The target is HAD-superfamily hydrolase, subfamily IA, variant 1.

Target sequence: MTTVLFDMDGVILEGPRTDPQVYAAAADAALADLGADPTPAQRRGVRTHDHERIKTHCRELGIDPDRFWKLKETHASKGTHDRLRSGERGIYDDIDAIRDLGDRTAIGLVTNNRHETAAFVADYVGFDFDIVRGRDPTFEGYERRKPDPYYIDDALDALGVTDGIYVGDSPTDVTAGRAAGLETAFLRRPHNRDRERPRNATHELASLADVSSLVGPE

Starting binder sequence: VKEELKKQINKIIDAVDNVKNEADIEKIEKLLQVLQDLYEKYIEANAKTLSPKKTKRLEKLAEKLDNEKAQGLDMDLKVIKKTLKQMLKVLDE

In silico complex, binder last:
């Protein structure tokens, strides 16, 4: 029985990533929640992905950087879920193929996206994944993103397995899956059609329908 | 400050042109962090002389670079190079 773990963005959710405007709006909302009155430079800084600059500006504003980050992650999840509900971000048609796979083997969702969003998406698409793992809503949780194998390792530990296949759409996915000791399946999507197949990808797939061929008959 | 910023931009463009492996992409991430630091110094030093319109154009370009840096190994080197060239053009306007 071959465990299969799936990335979320670019595999289940259309497009390779969360729209950056979701994160910018989330930073603004987090500042508002905390009653902060930032200068233009401080507002600009906390919208970036520069964690040390964020922490510095939070301290200048008299707000707890960890509390700011948690709120920013919460608002980013809300923004992402709203876009899914409205249809502004879609779901790939071929995800139905992995429903049948769940009858034959363990399947999981492991994503660099926030855990709250991973859980929302699993419910939203009506999937009974054996494990759902997104990032923790902390600065450290963000630093543990793929290509670090941390979240894949955590999912494998929770399932009690050491082998399997990680299915993703990017070089980061292939590097993280290999670092966790898994075979890797590089999934072709419109947004990566011109990208060279990563050298350490074990397989290359045209659609999620092709995943069943990797699991074997049993 | 402006000349330091432009030198860093050109350094990154040269590095992008010579990428061969993941270690080279990691180097580009570090160079982009240095660029971000220089950019902030440039904006602060020129706050009174830059027009609001030029400042906003530069901010949009800096945001694009920050967003690509956050993608790590998945960063789009063509977008980075195009954005850096646009930033050089705006700095000289």
């Amino acid at each position: 029985m071959t465990t299969v773990l799936f990335d979320m963005d670019g595999v289940i959710l259309e497009g390779p990533r969360t729209d950056p405007q979701v994160y910018a709006a989330a930073a603004d909302a987090a500042l508002a929640d905390l009653g902060a009155d930032p200068t233009p430079a401080q507002r600009r800084g906390v919208r970036t992905h520069d964690h040390e600059r964020i922490k510095t500006h939070c301290r200048e504003l008299g707000i707890d950087p960890d509390r700011f980050w948690k709120l920013k992650e919460t608002h980013a999840s809300k923004g992402t879920h709203d876009r899914l509900r409205s249809g502004e971000r879609g779901i790939y048609d071929d995800i139905d193929a992995i429903r049948d796979l769940g009858d034959r083997t363990a399947i999981g969702l492991v994503t660099n996206n926030r855990h709250e969003t991973a859980a929302f998406v699993a419910d939203y698409v009506g999937f009974d994944f054996d494990i759902v793992r997104g990032r923790d809503p902390t600065f450290e949780g963000y630093e543990r993103r793929k290509p670090d194998p941390y979240y894949i390792d955590d999912a494998l530990d929770a399932l009690g397995v050491t082998d399997g296949i990680y299915v993703g759409d990017s070089p980061t996915d292939v590097t993280a899956g290999r670092a966790a000791g898994l075979e890797t399946a590089f999934l072709r999507r419109p947004h990566n059609r011109d990208r060279e197949r990563p050298r350490n990808a074990t397989h290359e797939l045209a659609s999620l329908a092709d995943v069943s061929s990797l699991v074997g008959p049993e | 400050v402006k000349e330091e910023l432009k030198k860093q931009i050109n350094k990154i463009i040269d590095a992008v042109d010579n990428v061969k492996n993941e270690a080279d992409i990691e180097k580009i991430e570090k160079l982009l962090q240095v660029l971000q630091d220089l950019y902030e110094k440039y904006i602060e030093a020129n706050a009174k002389t830059l027009s609001p319109k030029k400042t906003k154009r530069l901010e949009k370009l800096a945001e694009k670079l920050d967003n690509e840096k956050a993608q790590g190994l998945d960063m789009d080197l063509k977008v980075i190079k195009k954005t850096l060239k646009q930033m050089l053009k705006v700095l000289d306007e």

All structures and outcomes described here are computed rather than measured, with each design judged at its predicted interface.

## Mutant 1

The binder mutant D37Q+L73H ranks worse than the starting design. D37, on helix 2, forms a salt bridge with target R53, whereas the neutral glutamine finds no lasting partner. In the loop after helix 3, L73 rests against target P147 and T175, but histidine makes only a backbone hydrogen bond to target R195. Either loss could matter.

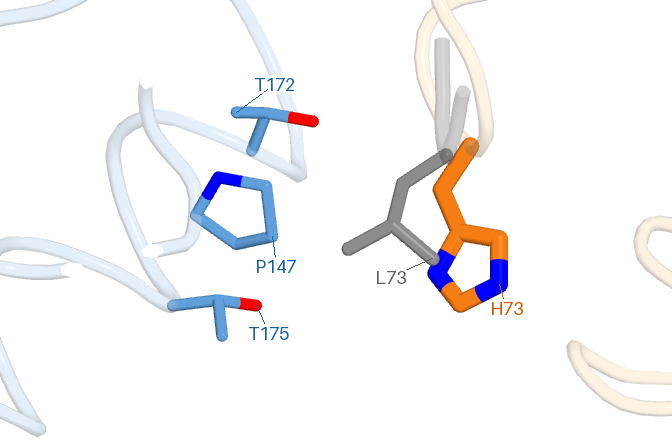
L73H beside target P147, T172 and T175, with the old side chain gray, the new one orange and target residues blue. The close-ups each come from a single predicted structure, whose polar contacts are dashed; only those that persist from model to model count as bonds in the text.

## Mutant 2

E63V+L73V ranks about level with the start, which remains the current lead. On helix 3, valine replaces a glutamate with no stable contact and meets target P20. V73 exchanges the leucine's packing for a backbone hydrogen bond to target R195. Gains and losses may offset each other.

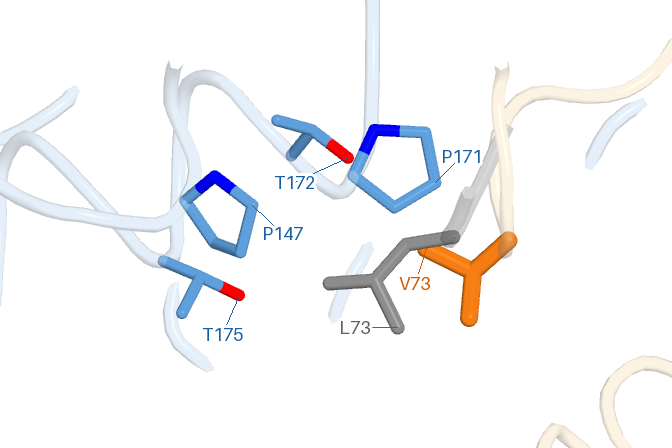
L73V with target P147, P171, T172 and T175.

## Mutant 3

E59Q+D74L ranks far worse, and no reliable binding mode is predicted. The mutations remove two charges: E59 on helix 3 pairs with target R44, and D74 in the loop hydrogen-bonds to target S170 and T172. Glutamine cannot form a salt bridge, and a leucine side chain cannot hydrogen-bond.

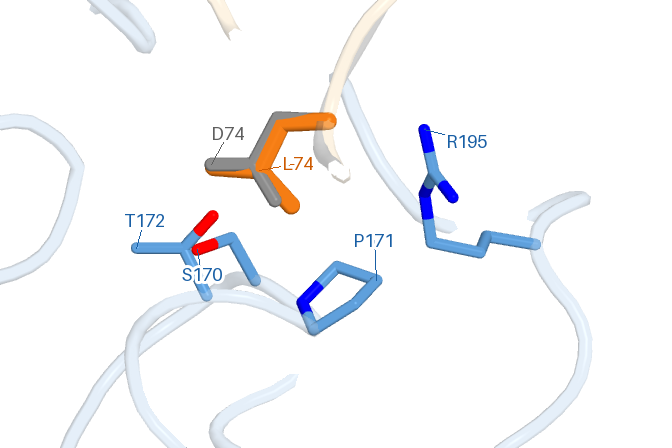
D74L, laid onto the earlier design's pose, with target S170, P171, T172 and R195.

## Mutant 4

E22R+E40D falls to a worse rank. On helix 2, E22 hydrogen-bonds to target T175, which the arginine only grazes. The shorter D40 forms salt bridges with target R44 and R53 but no longer packs against the latter, and binder D37 loses its own bridge to that arginine. Keeping the charge at position 40 does not preserve the surrounding network.

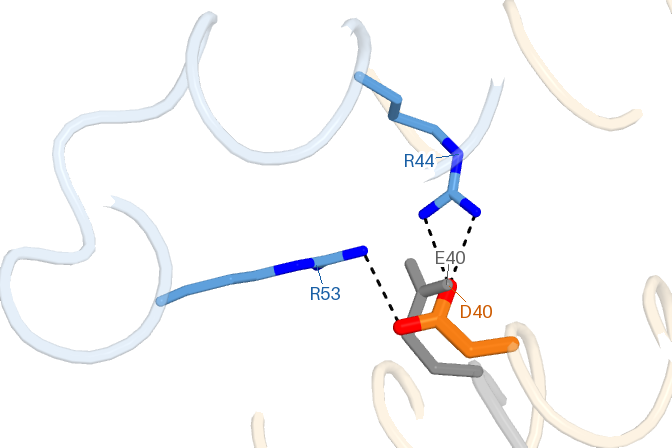
E40D with target R44 and R53.

## Mutant 5

Q36K+D74W ranks far worse and yields no trustworthy pose. Q36, on helix 2, only brushes target T48, D50 and R53, so lysine puts a positive charge near an arginine. Tryptophan replaces the small carboxylate of D74 with a bulky ring, probably a poor match for target S170 and T172.

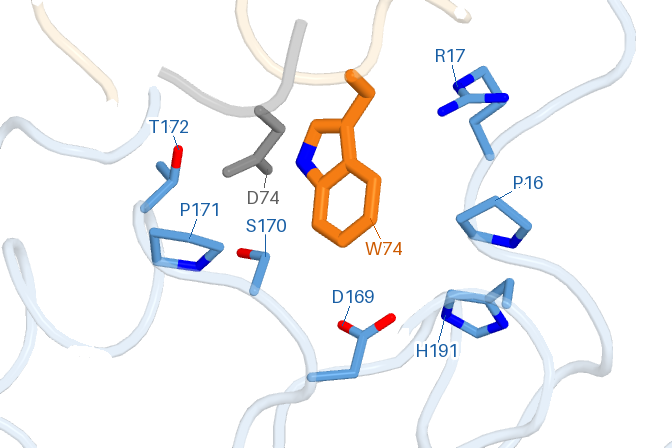
D74W with target R17, D169, S170, P171, T172 and H191.

## Mutant 6

Although both mutations are conservative, Q33N+D74E ranks far worse. Shortening Q33 on helix 2 removes its hydrogen bond to target D50. E74 gains a salt bridge with target R195 and keeps one hydrogen bond to T172, but loses those to S170 and the T172 backbone. This suggests that the site needs the right length as well as the right charge.

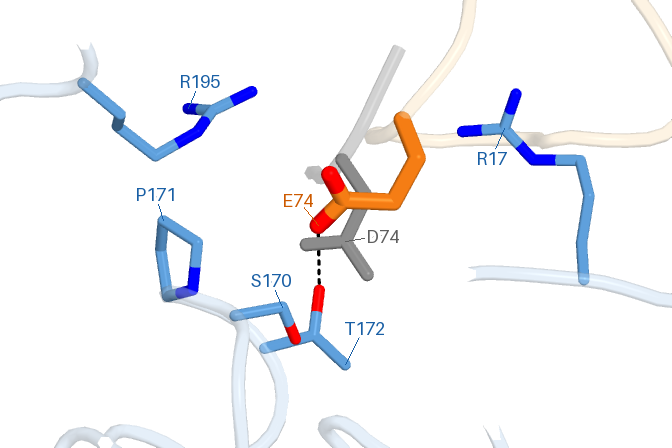
D74E with target R17, S170, P171, T172 and R195.

## Mutant 7

Q33M+L73M leaves the ranking essentially unchanged, and the current lead stands. M33 gives up the hydrogen bond to target D50, while M73 packs against target P171 instead of P147 and T175. The bond to D50 thus appears dispensable, though new contacts, including a salt bridge between binder E63 and target R47, may compensate.

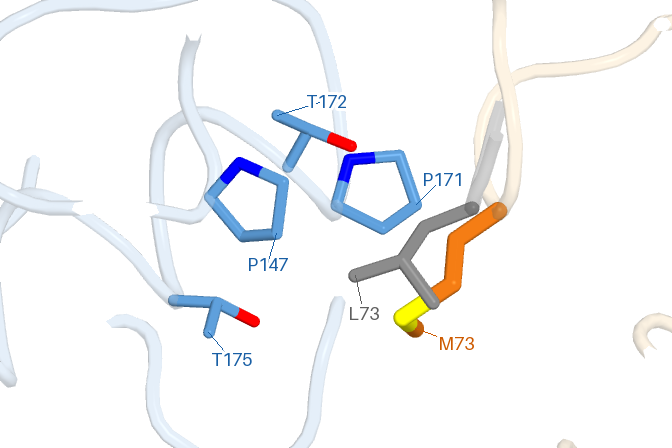
L73M with target P147, P171, T172 and T175.

## Mutant 8

With E22R+A70M the design ranks worse. R22 again loses the hydrogen bond to target T175. On helix 3, A70 lies against target H49 and hydrogen-bonds through its backbone to R145; methionine extends the packing to target Y23 but loses that bond. Binder D37 and E59 also lose their salt bridges, perhaps because the larger side chain shifts the helices.

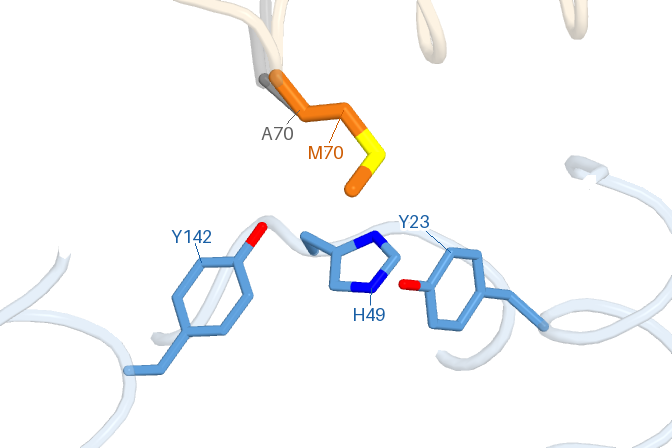
A70M with target Y23, H49 and Y142.

## Mutant 9

Q33K+N67L also ranks worse. Despite its complementary charge, K33 does not engage target D50. On helix 3, L67 touches target P20 just as the asparagine does, while neighboring binder D66 loses its packing and hydrogen bond with target H49. The added hydrophobicity brings no new partner.

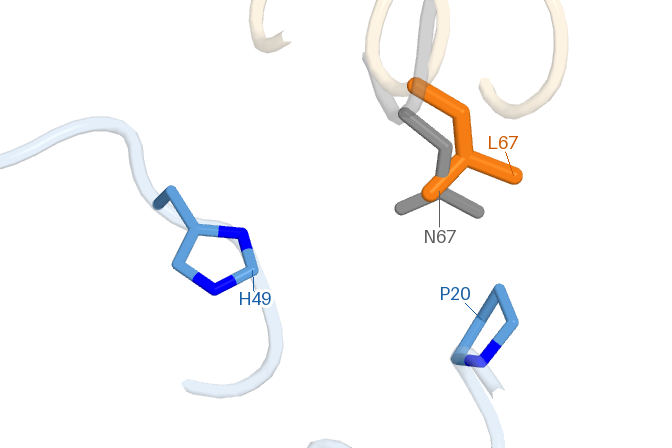
N67L with target P20 and H49.

## Mutant 10

N67H+L73V ranks better and becomes the current lead. Where N67 meets only target P20, histidine packs against R17, P20 and Y23 and hydrogen-bonds to H49 and the T18 backbone. A flat ring with polar nitrogens plausibly suits this mixed surface, offering bonds that leucine cannot. V73 behaves as in mutant 2, which brought no gain, so H67 is the likelier contributor, although it is not tested alone.

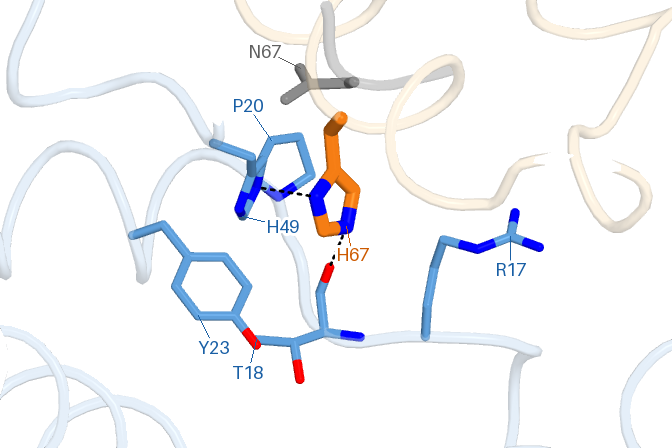
N67H with target R17, T18, P20, Y23 and H49.

## Mutant 11

V73D+M75W ranks worse than the new lead. Aspartate loses the backbone hydrogen bond from V73 to target R195 and makes only glancing contact. Further along the loop, W75 keeps the methionine's backbone bond to the same arginine, but its ring adds nothing. Binder H67 also loses its hydrogen bond to target H49.

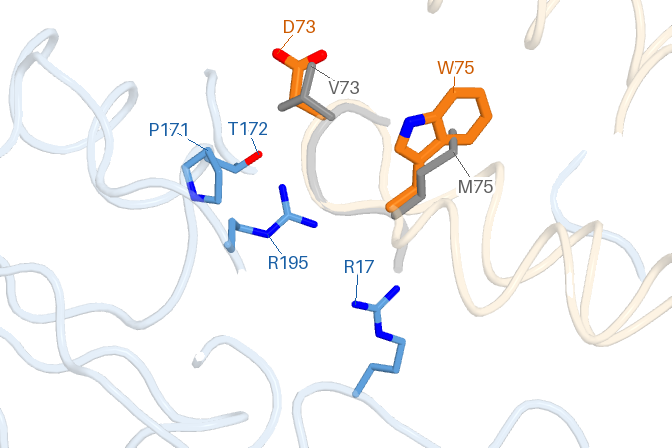
V73D and M75W with target R17, P171, T172 and R195.

## Mutant 12

E26L+E63V ranks better, and both mutations are carried forward. In the preceding lead, E63 hydrogen-bonds to target Q21 and pairs with R47; valine instead packs against target P20, Q21 and A24, a largely nonpolar patch. Position 26, on helix 2, has no persistent contact before or after, though an indirect effect is possible. Because E63V brought no net gain in mutant 2, any benefit may depend on context, such as the nearby H67.

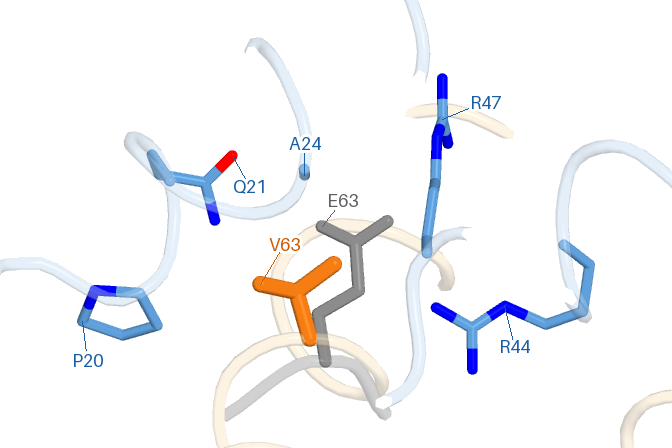
E63V with target P20, Q21, A24, R44 and R47.

## Mutant 13

E59D+E68L ranks far worse than the current lead. E59 now bridges target R44 and R47, but the shorter aspartate reaches only R44. Also on helix 3, leucine abolishes the salt bridge from E68 to target R17. Losing two ion pairs on this arginine-rich face is a plausible cause.

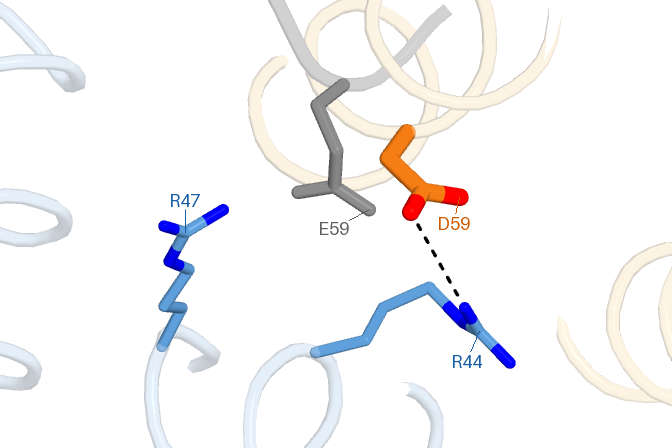
E59D with target R44 and R47.

## Mutant 14

The ranking is far worse for Q36R+Q71W. In the current lead Q36 packs against target T48, whereas arginine sits close to target R44 and R53, where repulsion is expected. W71, on helix 3, leans on target R17 as the glutamine does, with no additional partner. Binder Y39 and E40 lose contacts too.

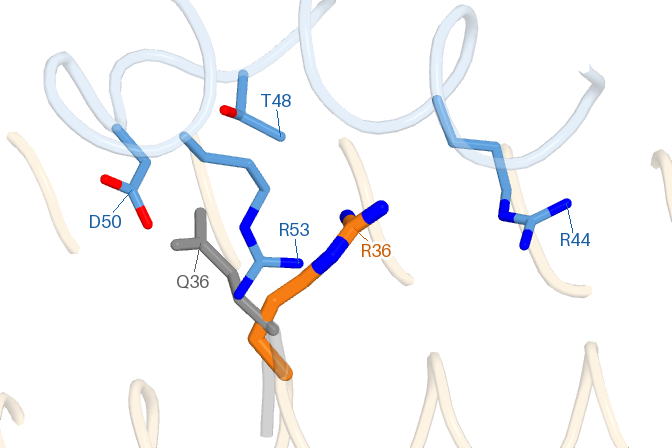
Q36R with target R44, T48, D50 and R53.

## Mutant 15

K60R+D74Q ranks far worse. Lysine and arginine at position 60, on helix 3, both merely skim target Q21. Q74 packs against target P171 and T172 and retains one hydrogen bond to T172, but, like E74, loses those to S170 and the T172 backbone. The contacts point to position 74, although the pairing prevents a firm assignment.

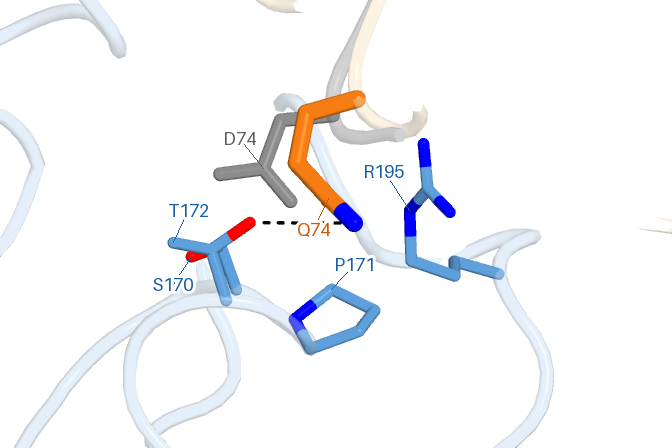
D74Q with target S170, P171, T172 and R195.

## Mutant 16

E40K+D74P ranks far worse, with no dependable placement on the target. In the current lead, E40 pairs with target R53, hydrogen-bonds to H57 and packs against A41, R44 and H57. Lysine reverses the charge in this basic setting, while proline removes the hydrogen-bonding side chain of D74 and constrains the loop. Either could suffice.

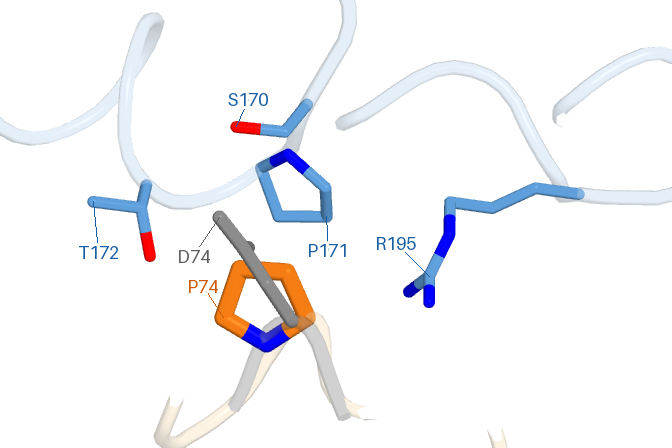
D74P, laid onto the earlier design's pose, with target S170, P171, T172 and R195.

## Mutant 17

I43M+K60I makes little difference to the ranking and is not retained. On helix 2, methionine packs against target R44, whereas I43 meets target P40. I60 makes closer contact with target Q21, but binder Q33 and Q36 lose contacts elsewhere. The interface seems rearranged without net benefit.

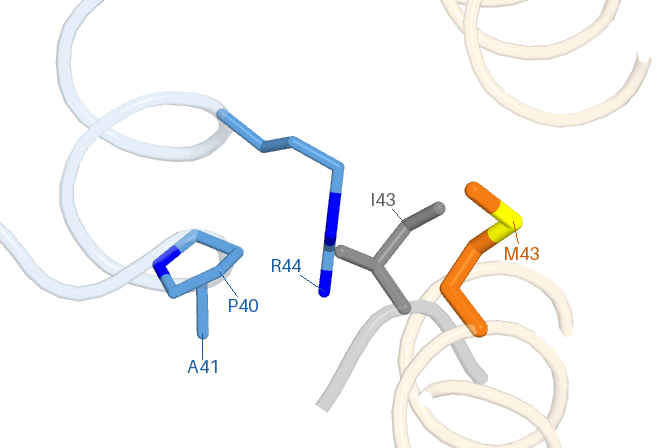
I43M with target P40, A41 and R44.

## Mutant 18

A47R+E59D ranks worse. Binder A47, on helix 2, sits against target P40, a contact the long, charged arginine fails to keep. D59 still touches target R44 but forms neither of the glutamate's salt bridges. Together with mutant 13, this suggests that position 59 needs the longer acid.

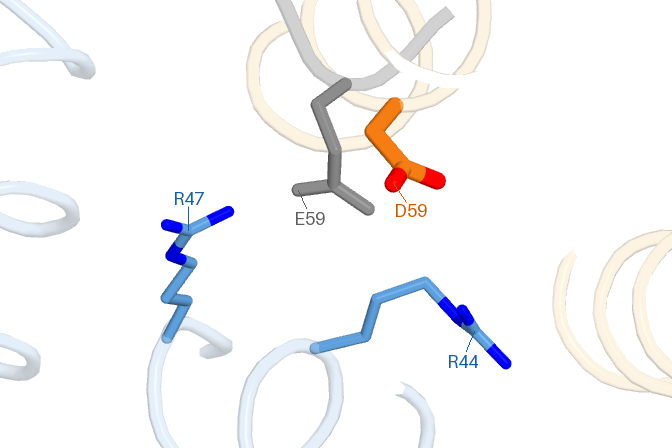
E59D with target R44 and R47.

## The final design

The best design is mutant 12, which carries E26L+E63V+N67H+L73V. It ranks far better than the start, and its interface is predicted with confidence.

Final binder sequence: VKEELKKQINKIIDAVDNVKNEADILKIEKLLQVLQDLYEKYIEANAKTLSPKKTKRLEKLAVKLDHEKAQGVDMDLKVIKKTLKQMLKVLDE

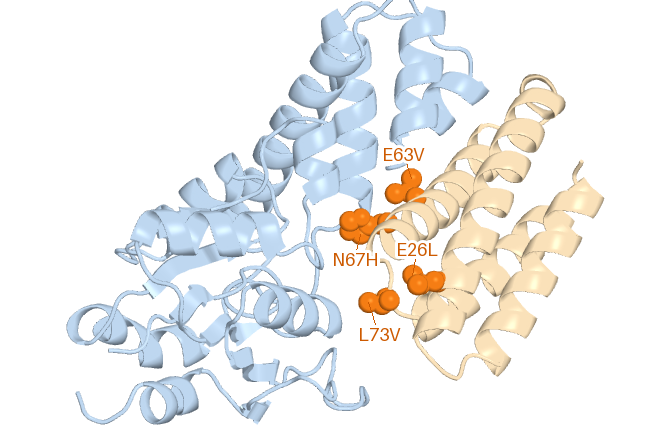
The final complex, with the target pale blue, the binder pale orange and side chains that differ from the start as orange spheres.

The predictions favor a binder that combines well-placed acids with compact packing, though the paired mutations make each positional preference an inference. The most consistent is aspartate at binder position 74, hydrogen-bonded to target S170 and T172: every mutant replacing it ranks far worse. On helix 3, the favored residues are H67, which both packs and hydrogen-bonds among target R17, T18, P20, Y23 and H49; nonpolar V63 against target P20, Q21 and A24; and a small A70 against target H49.

Around this center, binder D37 and E40 pair with target R53, E59 with R44 and R47, D66 with R44, and E68 with R17. Binder I43 and A47 cover target P40, and binder K78 pairs with target D194. Positions 33, 43, 60 and 73 accept some substitutions without a net change.

The predictions argue against positive charge at binder positions 36 and 40, near the target's arginines, and against shortening the glutamates at 40 and 59 or removing the acids at 37 and 68. Mutants with bulkier residues at 47, 70, 71 or 75 also rank worse, so extra size appears useful only where it finds complementary partners.